The target was a bacterial SinR family protein, possibly a single domain of it. Its binding site spanned helices, strands and a connecting loop, and mixed aromatic side chains with charged and polar ones.

Target sequence: MNTFLISYDLSNPGQRYGDLSKKIKSYTKWAKLMESCWCICTDDSAKVVRDNLESVIDANDSIFVGKLSGEAAWYGITKNVTDWLHKNL

Starting design, a 92-residue minibinder: MKEKLRKIIKELLEISEEVAGKRADELSPEENERISDLIDEIYIAIYIRGGKKAKEMIEKVIALFQILSGANKDETFKSVAEELLELLEEDQ

The two are predicted to dock like this:
Amino acid sequence: MNTFLISYDLSNPGQRYGDLSKKIKSYTKWAKLMESCWCICTDDSAKVVRDNLESVIDANDSIFVGKLSGEAAWYGITKNVTDWLHKNL
Amino acid sequence: MKEKLRKIIKELLEISEEVAGKRADELSPEENERISDLIDEIYIAIYIRGGKKAKEMIEKVIALFQILSGANKDETFKSVAEELLELLEEDQ
């Protein structure tokens, strides 16, 4: 499995957040890092992940899906997410 | 808005008592789905309502997701739901 960073900008979260959240949480492993930033683990490609998430957002929304290479750094995220990241990066 | 948000947080508190003592990976599929849906509803309600405490409440919502995913093992759904209620009542 590979780990992907997902980041988005929803122009109307009240309408789209629930569907997007459900799609992200449908992956085998996931964690929320920040308000609009998650990680997932999957065997799918970044393109397949992007297509899956894109299906539930609007044309004015933005989404980025990037495969993590095992090196990352962060600040201001709780210690428990740090442990998850070390385990799954 | 405040009454709707209070109700949803209280629903999370109720199920948090029912699952007390379980790790996130010990939740039944039904328990997992219900908690997952409630966290989403709380986030959306905070977003729609706004207020001076909204940023602090969103930080608690992030902690709820982290508990659900197994990333946060230091807090419980109950303890965080109680903090959310306190923040909501302070935001009058």

All structures and binding outcomes described here were predicted by computation, and none was measured in an experiment.

At the start, the binder's second helix lay against target P13, Y17, S21, K22, K25 and E35. Its third helix covered the strand residues around target W30 and K32, and the following loop reached target N80 and W84. A script chose the swaps, and each trial was compared with the baseline, the best design up to that point.

## Trial 1: F77E and D91L

Swapping F77E in the binder's fourth helix and D91L near its C-terminus gave a large predicted loss. Neither original residue had a lasting contact with the target, yet the variant could not be placed reliably. Replacing an aromatic ring with a charge may have disturbed the binder's fold, but the two swaps were not separated here.

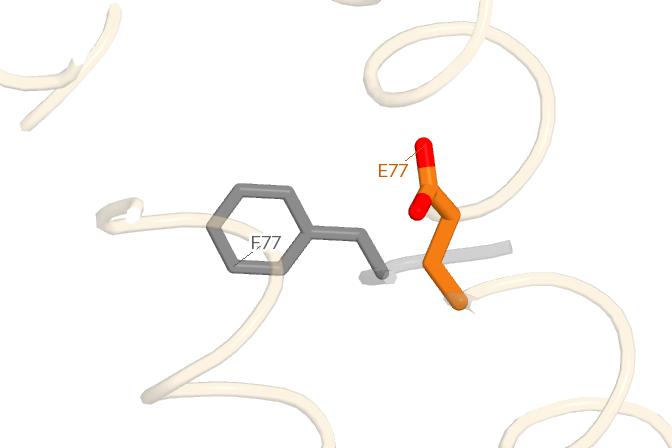
F77E superimposed on the baseline pose, with the old side chain gray and the new one orange; target residues, blue in the close-ups, are too distant to appear here. Each close-up shows one of several predicted models, with close polar atoms joined by dashes; the text goes by what most predictions agree on, which may be fewer bonds.

## Trial 2: N72I

The loop swap N72I was strongly disfavored by the calculation. Binder N72 had rested against target N80 and formed a hydrogen bond with it, whereas the variant had no dependable binding position. An isoleucine side chain cannot make that bond, which may have mattered in this version of the binder.

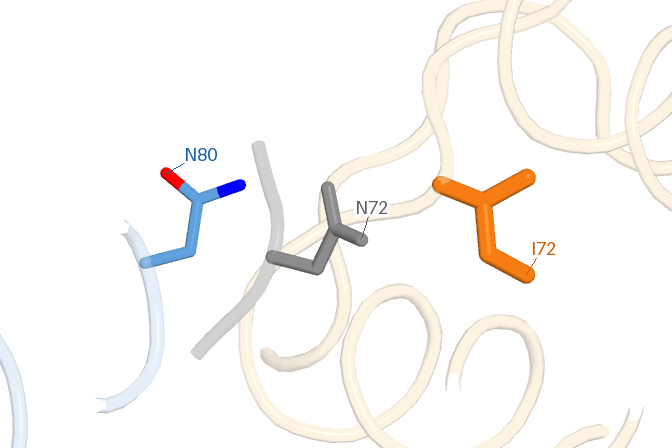
N72I overlaid on the baseline pose, beside target N80.

## Trial 3: I58V and A71G

Together, I58V in the third helix and A71G in the following loop were computed to be unfavorable. Valine still touched target E35, but glycine gave up alanine's contact with target W84 and only grazed target N80. Binder F65 also left target Y17, and binder Q66 lost its hydrogen bond to the backbone of target K32. Smaller side chains and a more flexible loop may have loosened the fit.

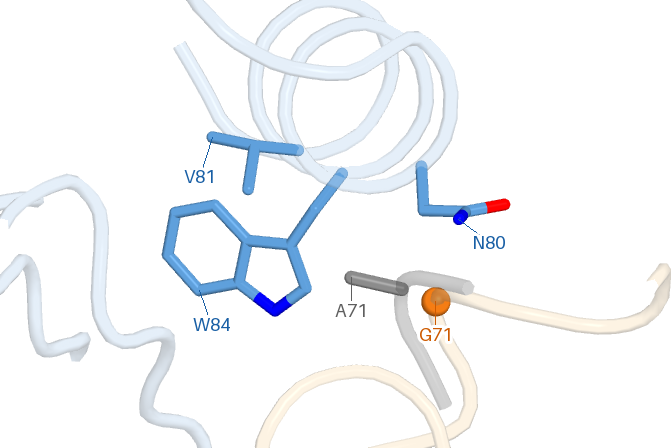
A71G with target N80, V81 and W84.

## Trial 4: I58R

The predicted effect of I58R was neutral, and the swap was not kept. Arginine preserved the contact with target E35 and added a salt bridge to it, while binder Y43 stopped resting against that glutamate. The new charge pair may simply have offset the lost contact.

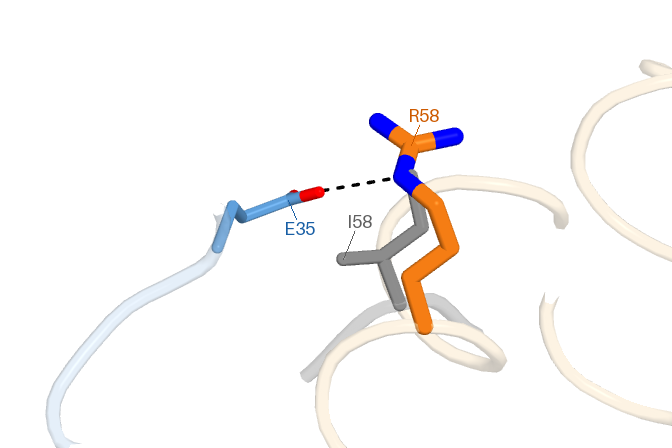
I58R beside target E35.

## Trial 5: L64F

L64F, in the third helix, was expected to hurt considerably. The leucine had made no persistent contact with the target, and the phenylalanine variant yielded no trustworthy complex. The contacts did not explain this, although a bulkier ring could have crowded the binder's own helices.

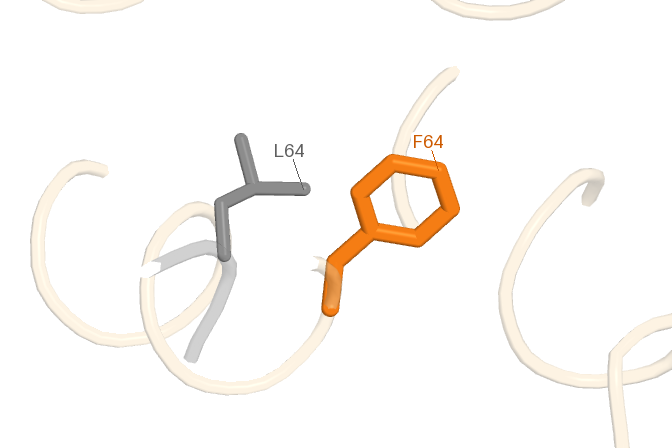
L64F superimposed on the baseline pose, with no target residue near enough to draw.

## Trial 6: D40R and A71E

Combining D40R in the second helix with A71E in the loop produced a large predicted loss. Binder D40 had made a hydrogen bond to target S21 and a salt bridge with target K25, and binder A71 had leaned on target W84. The variant's placement was uncertain. Either a positive charge facing the lysine or a carboxylate against the tryptophan could have been responsible.

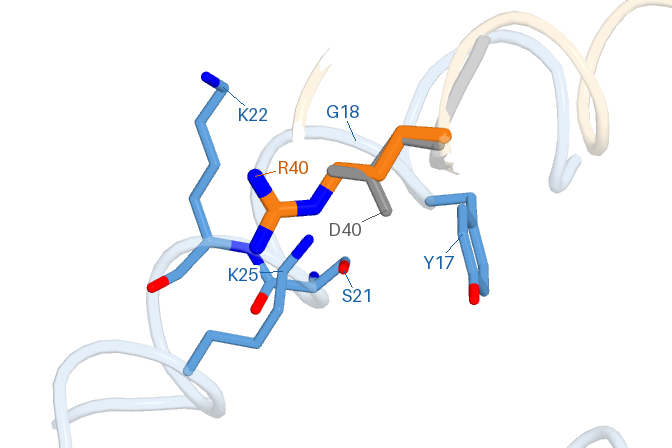
D40R overlaid on the baseline pose, among target Y17, G18, S21, K22 and K25.

## Trial 7: Q66N and N72I

Q66N in the third helix, paired with N72I, was favored by the calculation, and both swaps entered the baseline. The shorter N66 kept glutamine's hydrogen bond to the backbone of target K32 and its contact with target V81. It gave up a hydrogen bond to target T78 and settled against K32. Binder I72 still touched target N80, without asparagine's hydrogen bond.

Because N72I alone had been strongly disfavored, Q66N made the difference in its presence. The shorter amide perhaps seated the helix in a way that suited isoleucine in the loop, though Q66N was not tested alone.

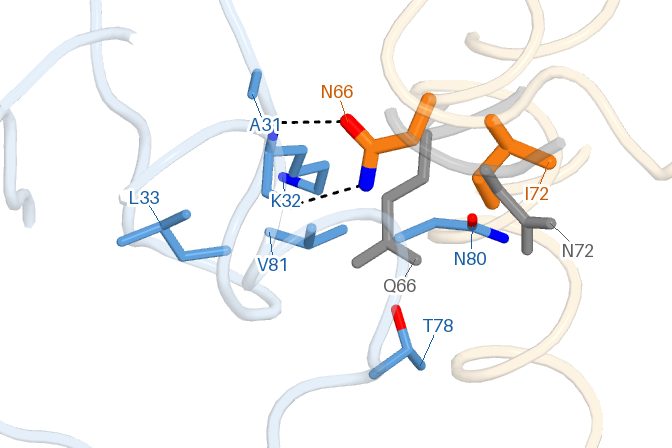
Q66N and N72I with target A31, K32, L33, T78, N80 and V81.

## Trial 8: D37H and I58E

D37H in the second helix and I58E in the third had a strongly negative predicted effect. Histidine lost aspartate's salt bridge with target K22 and found no stable partner. Binder E58 still touched target E35, bringing two negative charges together, and binder Y43 no longer lay against E35. Both the lost attraction and the new repulsion plausibly contributed.

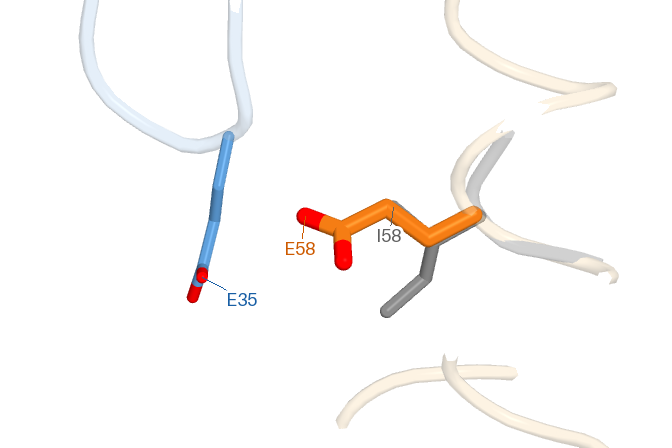
I58E beside target E35.

## Trial 9: D91L

On its own, D91L was computed to be highly unfavorable. The aspartate, in the binder's tail, had not engaged the target, and the variant could not be docked with confidence. No interface contact accounted for the result. It did suggest that F77E need not have caused the loss in trial 1.

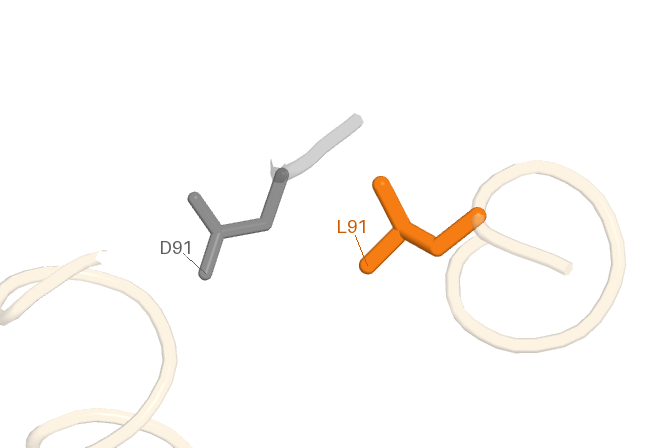
D91L superimposed on the baseline pose, too far from the target for any of its residues to appear.

## Trial 10: F65Y and S69W

The third-helix swaps F65Y and S69W were heavily disfavored by the calculation. Binder F65 had nestled among target Y17, K25, W30, K32 and W38, while binder S69 had touched W30. No reliable arrangement emerged for the variant. An added hydroxyl and a much larger indole may have overfilled this region, but their separate effects were unknown.

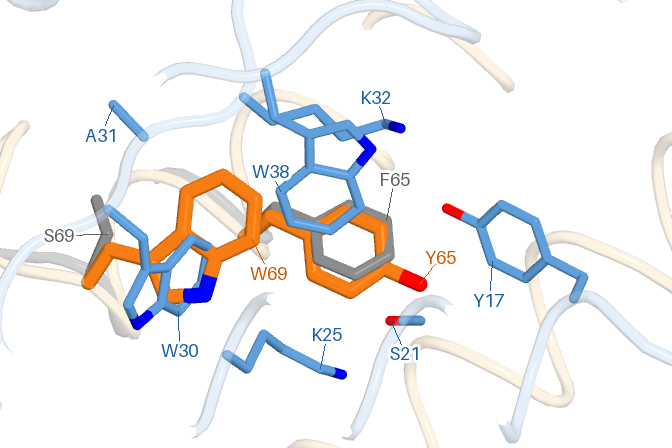
F65Y and S69W overlaid on the baseline pose, near target Y17, K25, W30, K32 and W38.

## Trial 11: Y47H and A71R

A large predicted loss followed Y47H in the second helix and A71R in the loop. Binder Y47 had lain against target P13 and binder A71 against target W84, but the variant's position was too doubtful to assign new contacts. Histidine offers proline a smaller, more polar ring, and arginine needs far more room than alanine, so either could have spoiled the fit.

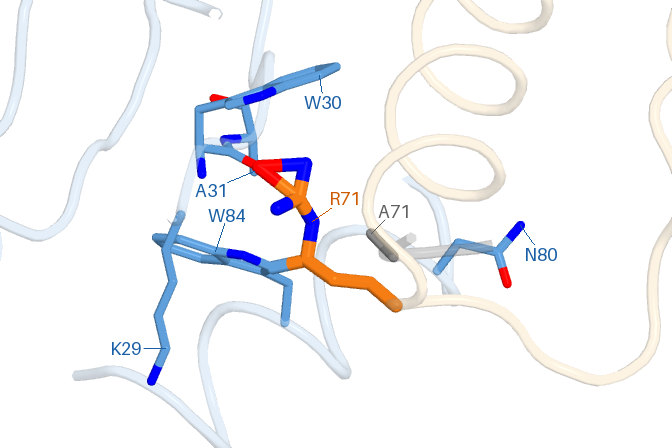
A71R with target K29, W30, A31, N80 and W84.

## Trial 12: E33S and Y47K

E33S and Y47K, both in the second helix, were expected to hurt greatly. Binder E33 had lacked a regular target partner, whereas Y47K removed the ring that covered target P13. Again the complex was poorly defined. This and the preceding trial were consistent with a preference for tyrosine against the proline, although neither isolated it.

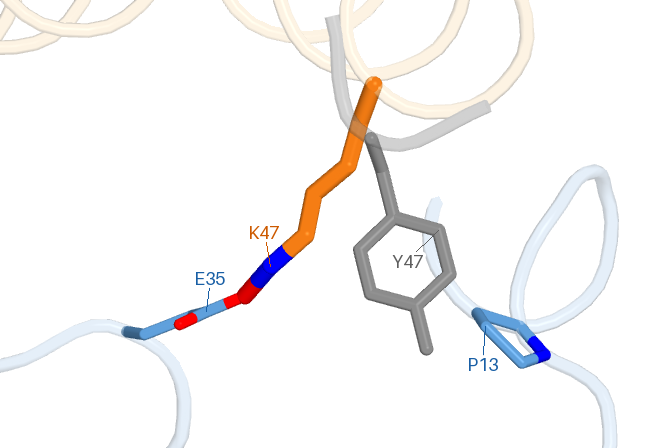
Y47K with target P13 and E35.

## Trial 13: I72T

The loop swap I72T was computed to be very unfavorable. Isoleucine had rested on target N80, and with threonine the binder found no convincing position. The smaller side chain may have supplied too little contact surface. A simple need for hydrophobicity did not fit, since asparagine had been preferred to isoleucine when the binder carried Q66.

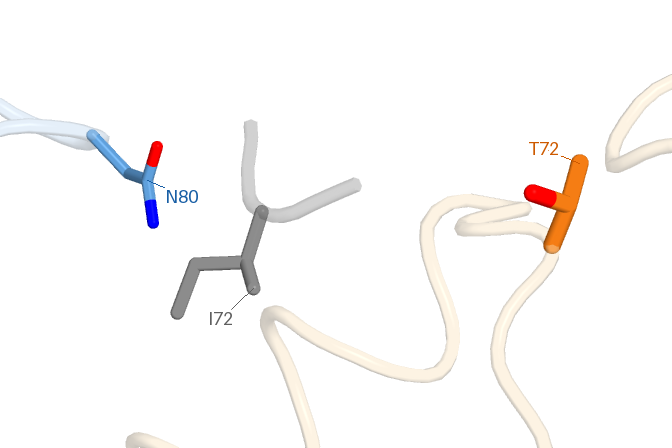
I72T superimposed on the baseline pose, beside target N80.

## Trial 14: F65E

F65E, in the third helix, brought a predicted gain and was carried into the baseline. Phenylalanine's contacts with target Y17, W30 and W38 disappeared, while glutamate formed a salt bridge with target K25 and stayed against target K32. Binder S36 lost its backbone hydrogen bond with K25, and binder N66 no longer lay against K32, though it kept its hydrogen bond there. With two target lysines flanking this position, a complementary charge was apparently worth more than broad aromatic contact.

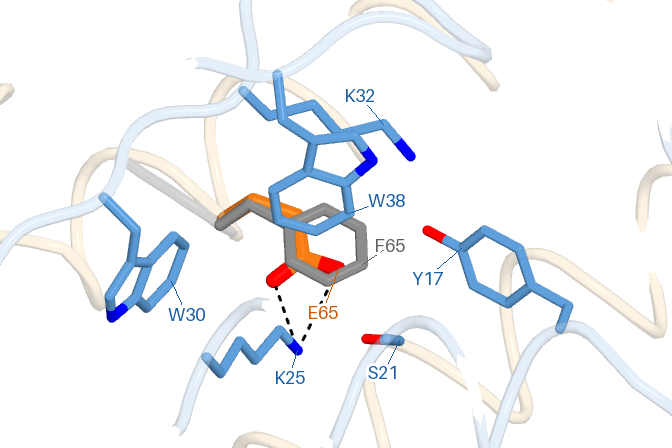
F65E among target Y17, S21, K25, W30, K32 and W38.

## Trial 15: N66H and D74N

The predicted effect of N66H in the third helix with D74N in the loop was strongly negative. Histidine retained the hydrogen bond to the backbone of target K32 and the contact with target V81, and also reached target A31. Binder D74 had been hydrogen bonded to target N80 in the baseline, but N74 held no lasting contact. Binder E65 gained contact with target W30, and binder I58 left target E35. The lost loop bond or the bulkier histidine may have outweighed the additions.

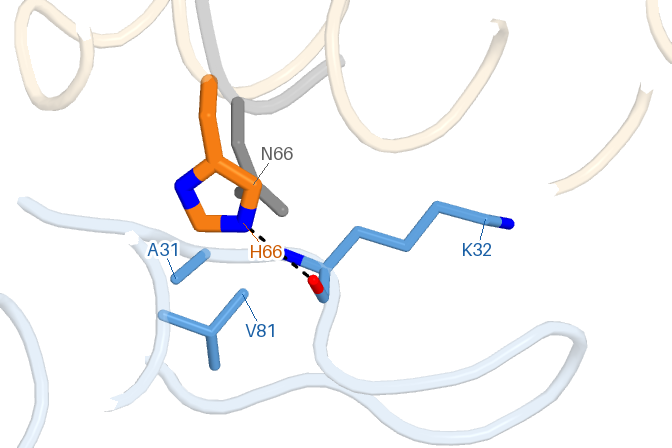
N66H with target A31, K32 and V81.

## Trial 16: D74R

D74R alone gave a large predicted loss. Arginine dropped the hydrogen bond to target N80 without replacing it, and binder A71 came away from target W84. Binder E65 gained close contact with target K25 and a salt bridge with target K32, and binder N66 settled against K32 again, but these did not compensate. Aspartate, whose carboxylate can accept a hydrogen bond from an amide, probably helped hold the loop against the target.

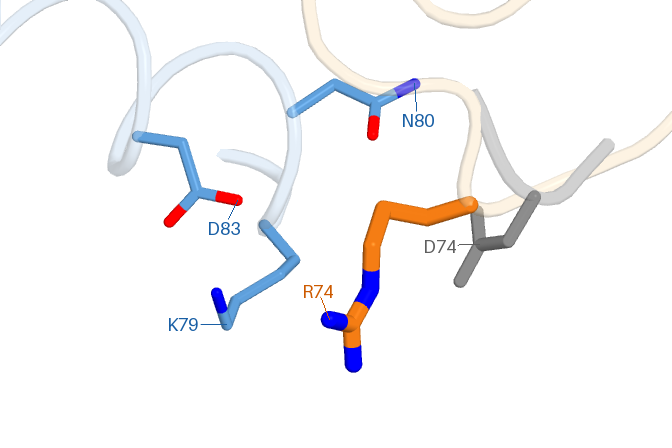
D74R with target K79, N80 and D83.

## Trial 17: I67V and D91L

I67V in the third helix and D91L in the tail were together strongly disfavored by the calculation. Neither original residue had engaged the target; V67 merely brushed target N80, and L91 remained unengaged. Binder Y43 exchanged its hydrogen bond and contact with target E35 for a hydrogen bond to target K32. Binder D40 lost a contact with target Y17, while binder E65 moved against target K25 and W30. D91L had already been unfavorable alone, so the loss could not be assigned to I67V.

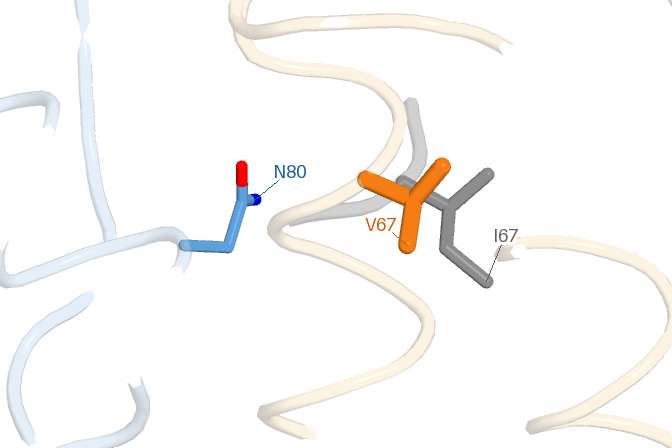
I67V near target N80.

## Trial 18: Y47R and N66Q

Y47R combined with the reversion N66Q was computed to be highly unfavorable. Arginine traded tyrosine's contact with target P13 for contact and a salt bridge with target E35. Glutamine still touched target V81 but lost the hydrogen bond to the backbone of target K32. Binder I44 reached target G14, and binder D74 lost its bond to target N80. Glutamine had made the backbone bond in the starting design, so its absence here suggested a shift in how the binder sat.

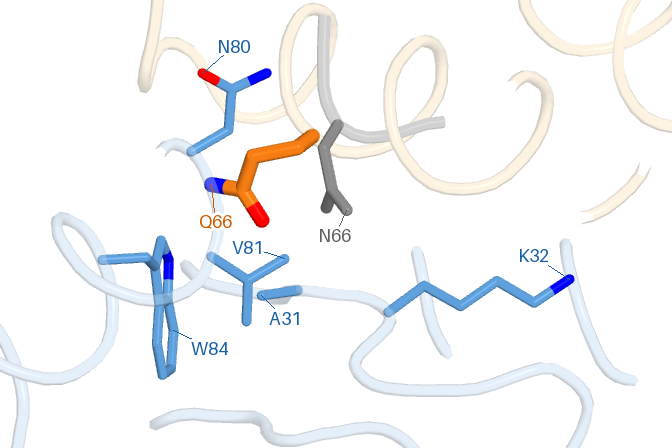
N66Q with target A31, K32, N80, V81 and W84.

## Trial 19: E65I

E65I was expected to hurt substantially. Isoleucine stayed against target K32 and added contacts with target W30 and W38, but the salt bridge with target K25 was gone, as was the bond from binder D74 to target N80. Like phenylalanine, it seemed to gain less from touching the tryptophans than glutamate gained from pairing with the lysine.

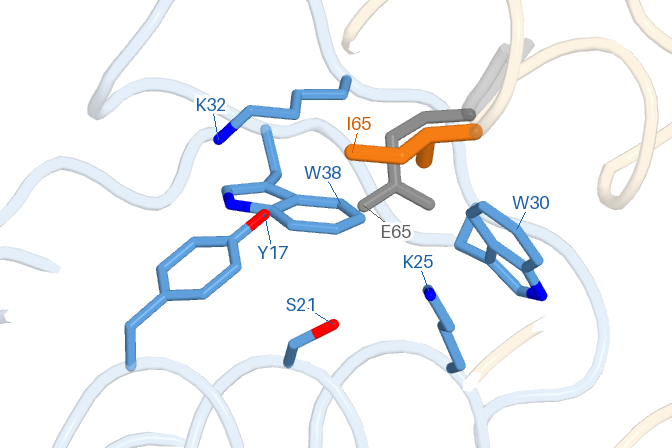
E65I among target Y17, S21, K25, W30, K32 and W38.

## The resulting design and the target's preferences

The best design was that of trial 14, carrying F65E, Q66N and N72I. It represented a large predicted gain over the start, and its interface was modelled with confidence.

Final sequence: MKEKLRKIIKELLEISEEVAGKRADELSPEENERISDLIDEIYIAIYIRGGKKAKEMIEKVIALENILSGAIKDETFKSVAEELLELLEEDQ

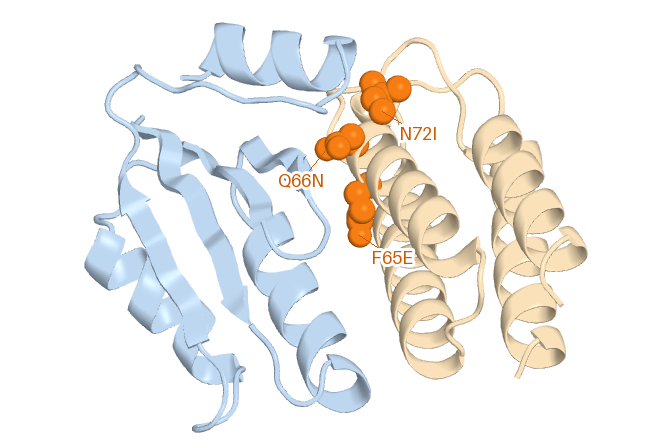
The whole final complex, with the target pale blue, the binder pale orange and the side chains changed by F65E, Q66N and N72I as orange spheres.

The predictions favored acidic binder residues facing the target's helical lysines: D37 for target K22, and D40 and E65 for target K25, supported by a hydrogen bond from binder S36. The evidence was clearest at position 65, where glutamate was preferred to both phenylalanine and isoleucine. They also favored a short amide at binder position 66, bonded to the backbone of target K32, together with isoleucine at 72 and aspartate at 74 beside target N80.

Around these, the favored design kept Y43 and I44 on target Y17, Y47 on target P13, and Y43 and I58 on target E35. Binder I62 covered target K32 and M34, binder L68 and S69 met target W30, and the small binder A71 met target W84. Most of these positions were never varied alone, so their side chains were compatible with the site without being shown to be optimal.

The predictions argued against losing the aspartates at binder positions 74 and 91, enlarging L64 to phenylalanine, and assuming that residues away from the interface were free to change. Paired swaps, less conclusively, argued against like charges facing target K25 or E35, replacing binder Y47, and adding bulk at 69 or 71. Above all, they favored matched charges and a well-anchored loop over extra contact gained at their expense.